The site on YgiN, a quinol monooxygenase from Rhodococcus, poses a mixed chemical problem: its helices expose nonpolar side chains and glycine backbone right beside arginines and a glutamate. A binder has to cover the greasy surface while leaving those charges paired or solvated.

Target sequence: MVRELAQIDVDAGTADSFEAAVGRAVALFDATAGCTGIRLYRSVEVPNRYWLVVEWGTIDQHTEFRNSPTFGHWRVLVGEFFAASPVVEHLDQVVLGF

Starting minibinder, 90 residues: QYTEEETQFFDNLDTAVEAYEARMELERQSGGFLGVAEEVLEEIEELQQQLREAGQEIGMDPETLEAGLRYLSRFKAKVERQRAAAAAAQ

Here is the predicted structure of the unmutated complex.
Amino acid sequence: MVRELAQIDVDAGTADSFEAAVGRAVALFDATAGCTGIRLYRSVEVPNRYWLVVEWGTIDQHTEFRNSPTFGHWRVLVGEFFAASPVVEHLDQVVLGF
Amino acid sequence: QYTEEETQFFDNLDTAVEAYEARMELERQSGGFLGVAEEVLEEIEELQQQLREAGQEIGMDPETLEAGLRYLSRFKAKVERQRAAAAAAQ
């Protein structure tokens, strides 16, 4: 299992619209093979900053999504709000807490 | 749920926008941004007109068509802001 972590900064004044758009996009991830979770977090400290966490069964499944029409659809739903290109990392879990 | 046709339609628009962004970024590196941004704005308007005509001809779902046109309008507005900012820095 791999977690994709994306830092997303949105244009000022668009935060509510961006959150609604991500809500509509959940269905795309729910329908995507290998996607086992999606969570959007708003930064408490930095206005208009979000962190998106997406769970993938394998890196290959993430790569297949990234190269699919579904990824393009995702960008149409949410991409207008980006103030800058998202900064993305892929994370392995090394400590299982609670 | 989204249909495959809706997903493909929006992916096609995303692909077009990615190509516009790549052209503009290349010219930003070479100093041609103002010119290419003006070309891109004209091409977006032409694409929007083509979508209106084609969508009406094939009876496309009006809400899907309008969402696509709105997406292009928002991208066009982004390019306009970038062009205005670049022009002001002269």

Every structure here is computed, and every outcome is inferred from those models rather than measured.

At the start, binder loop residue Y2 lies against target A27, L28 and H73. The binder's first helix runs along target P69 to V76, and its third reaches target V76 and E80. All mutations are in the binder, and each mutant is compared with the baseline, the best design so far.

## Mutant 1: Y2→V

With Y2→V, predicted affinity falls sharply. Besides packing, tyrosine hydrogen-bonds to the backbone of target R24. The valine mutant has no reliable placement, probably because its short side chain cannot replace the ring.

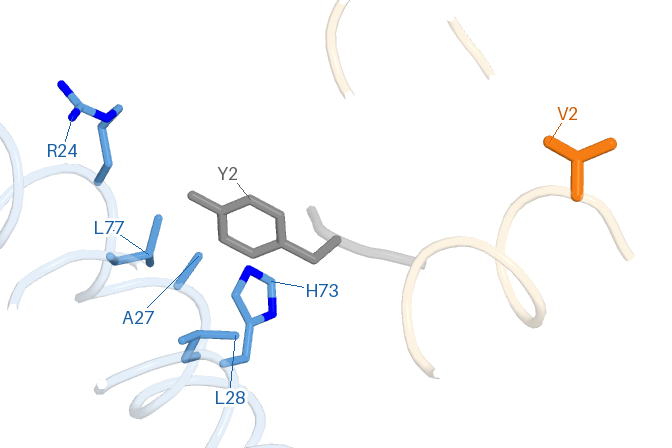
Y2→V overlaid on the earlier pose near target R24, L28 and H73, with the old side chain gray, the new one orange and target residues blue. Here and below, any dashes link polar atoms that lie close in one sampled model; the text goes by what most predictions agree on, which may be fewer bonds.

## Mutant 2: A67→V

A67→V leaves predicted affinity essentially unchanged. Alanine makes no consistent contact and valine only grazes target L77, while binder Y2 loses its hold on target R24 and A27. The baseline keeps alanine.

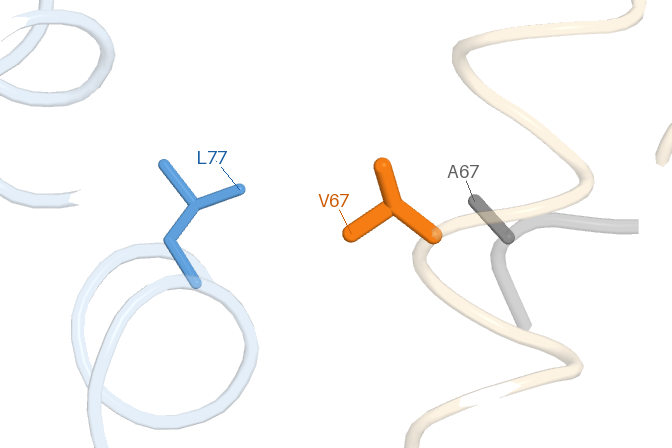
A67→V beside target L77.

## Mutant 3: D11→F

D11→F is expected to reduce affinity. Aspartate, in the first helix, sits against target P69 and G72. With phenylalanine the binding mode becomes uncertain, perhaps because a large nonpolar ring fits poorly so near the target backbone.

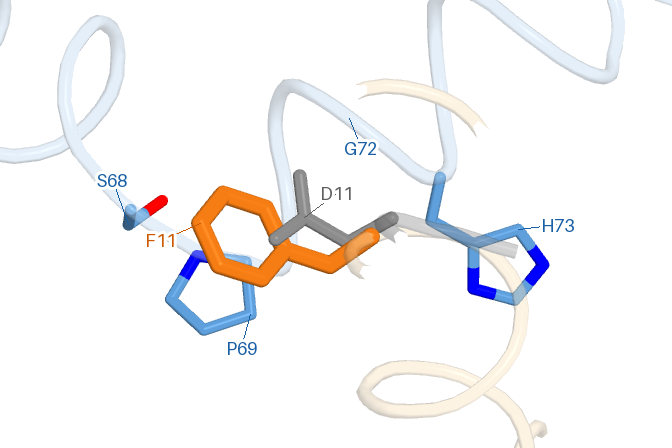
D11→F with target S68, P69, G72 and H73.

## Mutant 4: Y71→P

Y71→P is predicted to destabilize the complex severely. Tyrosine rests on target V76, whereas the mutant cannot be placed with confidence. Proline removes the ring and lacks a backbone NH, so it may also distort the third helix.

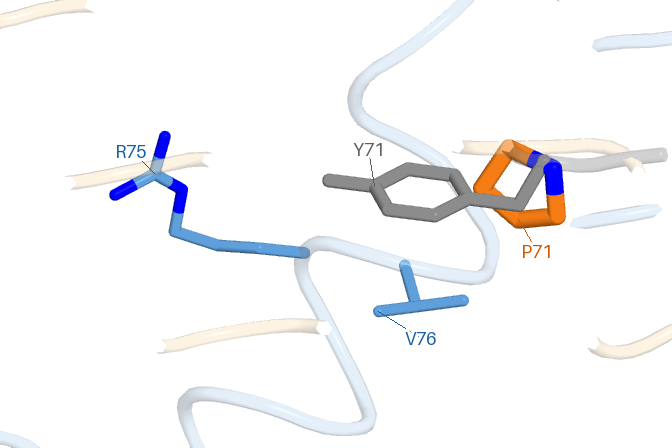
Y71→P superimposed on the earlier pose, by target R75 and V76.

## Mutant 5: Y2→L

The modelled interface deteriorates badly with Y2→L. No dependable arrangement replaces tyrosine's contacts with target R24, A27, L28 and H73. Leucine is longer than valine, which suggests that extra aliphatic bulk is no substitute for a flat ring.

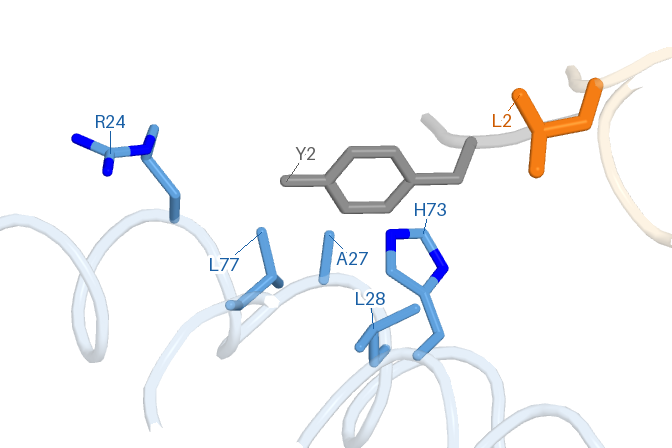
Y2→L laid onto the earlier pose, among target R24, A27, L28 and H73.

## Mutant 6: D14→Y

Predicted affinity rises with D14→Y. Tyrosine keeps aspartate's packing against target G72 and R75 and adds target F71. The salt bridges to R75 from binder D14 and E18 disappear, as does binder Y2's contact with target A27, so the ring's broader coverage seems to outweigh these losses. Y14 enters the baseline.

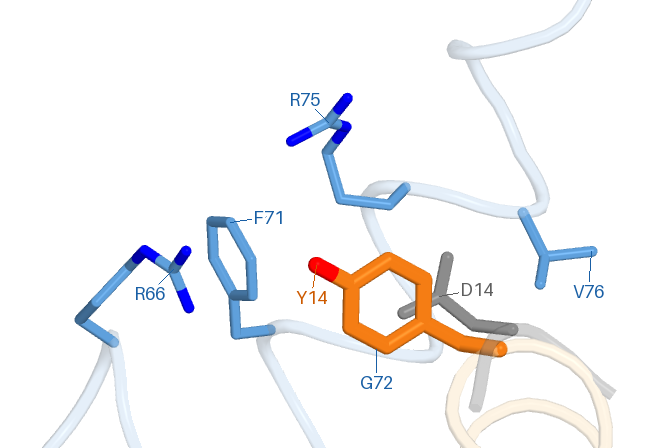
D14→Y with target F71, G72 and R75.

## Mutant 7: F10→L

F10→L is predicted to stabilize the complex. Both side chains reach from the first helix to target H73 and V76, so the contacts do not explain the gain. L10 is carried forward alongside Y14.

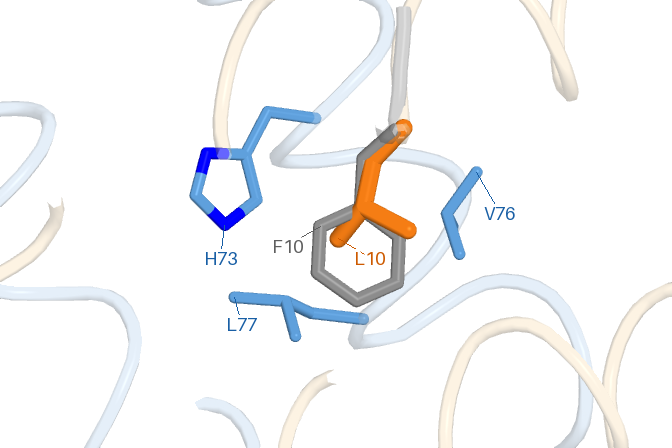
F10→L beside target H73, V76 and L77.

## Mutant 8: Q8→I

A steep fall in predicted affinity follows Q8→I. Glutamine, in the first helix, merely brushes target P69, yet the mutant has no trustworthy docking position. So slight a contact does not account for the result.

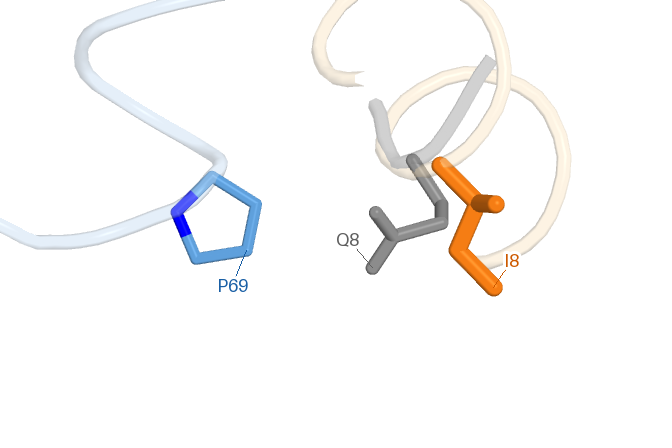
Q8→I overlaid on the earlier pose near target P69.

## Mutant 9: R74→S

The modelled interface improves greatly with R74→S. In the baseline, this third-helix arginine forms a salt bridge with the target's D11, hydrogen-bonds to the backbone of target E80 and F82, and leans on E80. Serine retains only the E80 packing. The lost bonds cannot by themselves explain a gain; possibly the long, charged side chain is costly to accommodate. S74 joins the baseline.

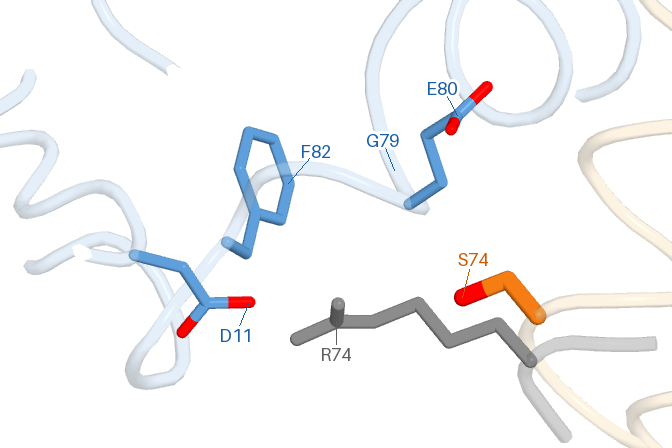
R74→S with target D11, G79, E80 and F82.

## Mutant 10: D11→V

D11→V is expected to reduce affinity substantially. Valine still meets target P69 but loses G72. The damage spreads: binder Y2 loses its hydrogen bond to target R24, and binder T7 and L13 their packing on target P69 and V76, respectively. Together with the phenylalanine result, this suggests a need for a small polar residue.

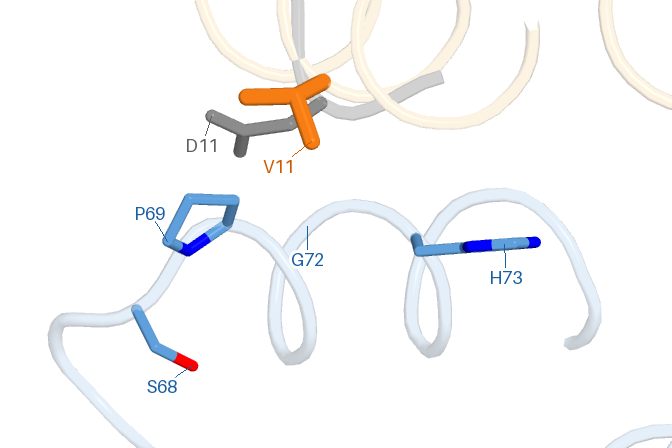
D11→V near target P69 and G72.

## Mutant 11: Y14→W

Y14→W sends predicted affinity far down. Tyrosine fits against target F71, G72 and R75, but tryptophan leaves the binder's position unresolved. Its fused rings may be too wide for the space over the glycine.

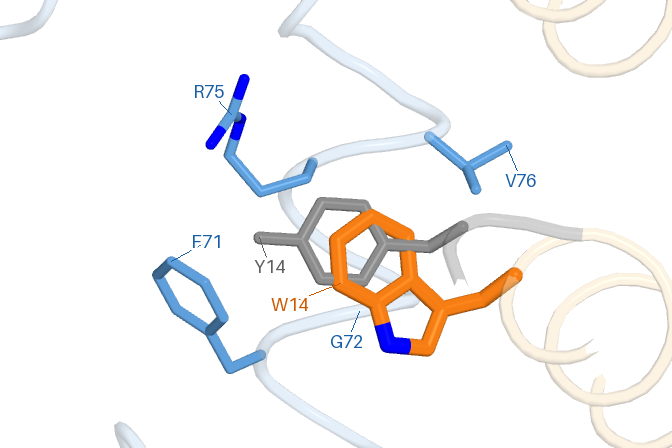
Y14→W with target F71, G72, R75 and V76.

## Mutant 12: L13→W

L13→W is predicted to destabilize the complex strongly. Leucine touches target V76 from the first helix, and no convincing complex emerges with tryptophan. Crowding around that valine is a plausible cause.

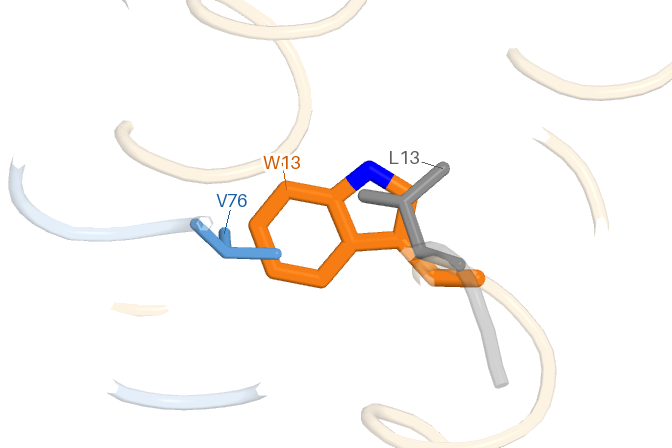
L13→W superimposed on the earlier pose beside target V76.

## Mutant 13: Y2→F

Predicted affinity holds roughly steady with Y2→F. Phenylalanine keeps target L28 and H73, trades target A27 for L77, and gives up the hydrogen bond to target R24. Set against valine and leucine, this implies that the ring matters more than the bond. Tyrosine stays in the baseline.

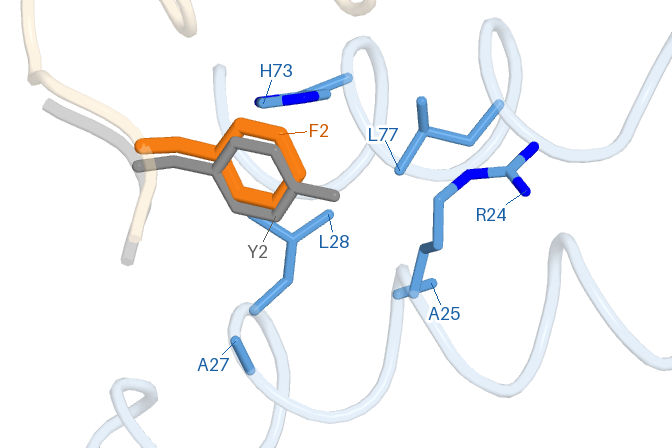
Y2→F among target R24, L28, H73 and L77.

## Mutant 14: M24→L

M24→L makes little difference to the modelled interface. Neither residue at this first-helix position engages the target consistently, and the mutation is not kept.

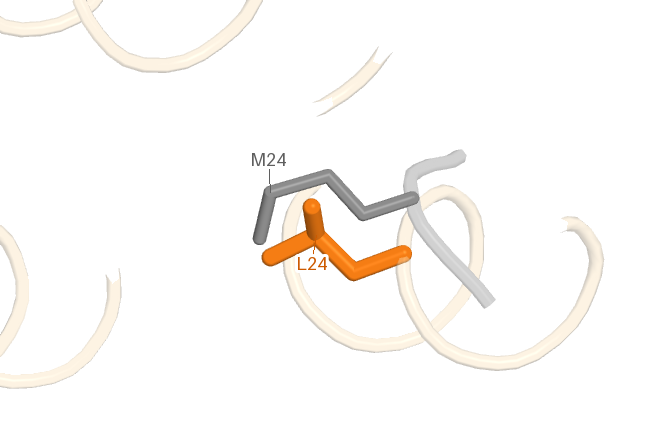
M24→L, with no target residue close enough to draw.

## Mutant 15: R70→F

With R70→F, the modelled interface deteriorates sharply. The third-helix arginine pairs with target E80, despite lying near the like charge of target R24. Phenylalanine instead settles on target V76, and the binder adopts a different pose. The salt bridge may therefore help set the orientation.

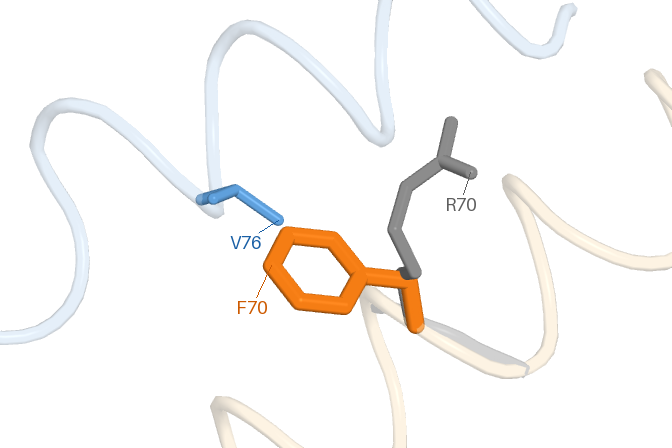
R70→F by target V76, with the old binder laid onto the new pose.

## Mutant 16: Y2→W

Y2→W is expected to reduce affinity. Like phenylalanine, tryptophan contacts target L28, H73 and L77 and lacks the bond to target R24. Binder R70 gains packing on target E80 and binder S74 a hydrogen bond to its backbone, but binder L13 loses target V76. The larger ring may nudge the binder out of register.

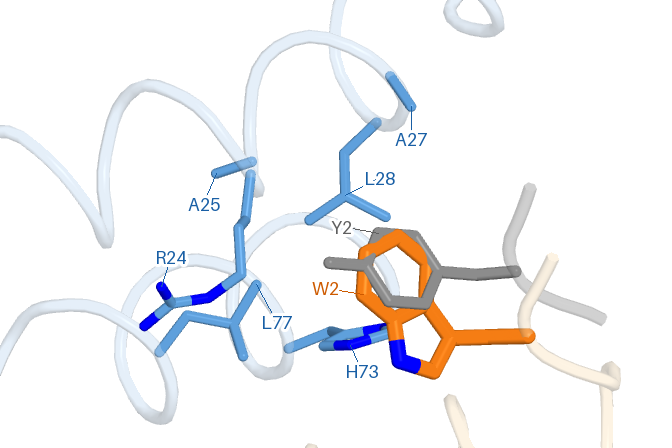
Y2→W among target R24, L28, H73 and L77.

## The resulting design

The best design overall carries F10→L/D14→Y/R74→S. Its predicted affinity is far above that of the start, and its interface is modelled with confidence.

Final sequence: QYTEEETQFLDNLYTAVEAYEARMELERQSGGFLGVAEEVLEEIEELQQQLREAGQEIGMDPETLEAGLRYLSSFKAKVERQRAAAAAAQ

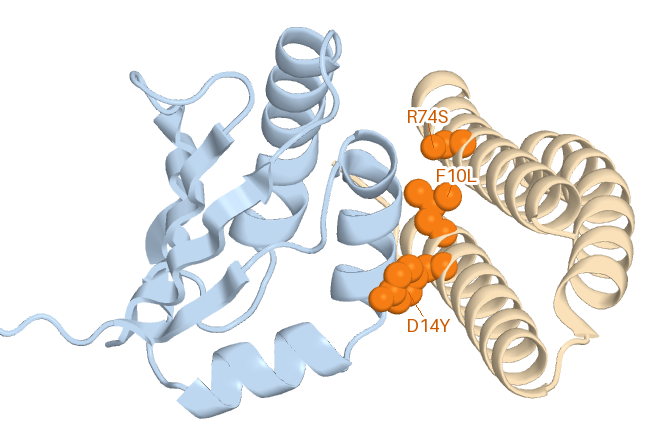
The whole final complex, with the target pale blue, the binder pale orange and the side chains of F10→L/D14→Y/R74→S as orange spheres.

## What this target wants

The predictions favor nonpolar coverage of the target helix from P69 to V76. On the binder, that means tyrosine at 14 against target F71, G72 and R75, and leucines at 10 and 13 joining Y71 around target V76. Binder position 2 wants a single aromatic ring, tyrosine or phenylalanine, on target L28 and H73.

Polar residues complete the modelled interface. Binder T7 hydrogen-bonds to target H73, and binder D11 fits against target P69 and G72. Binder E63 and R70 pair with target R24 and E80, respectively, while a small serine suits position 74 better than arginine.

The predictions argue against tryptophan at binder positions 2, 13 and 14, branched aliphatic residues at 2, and proline at 71. They also disfavor the hydrophobic replacements tried for binder Q8, D11 and R70.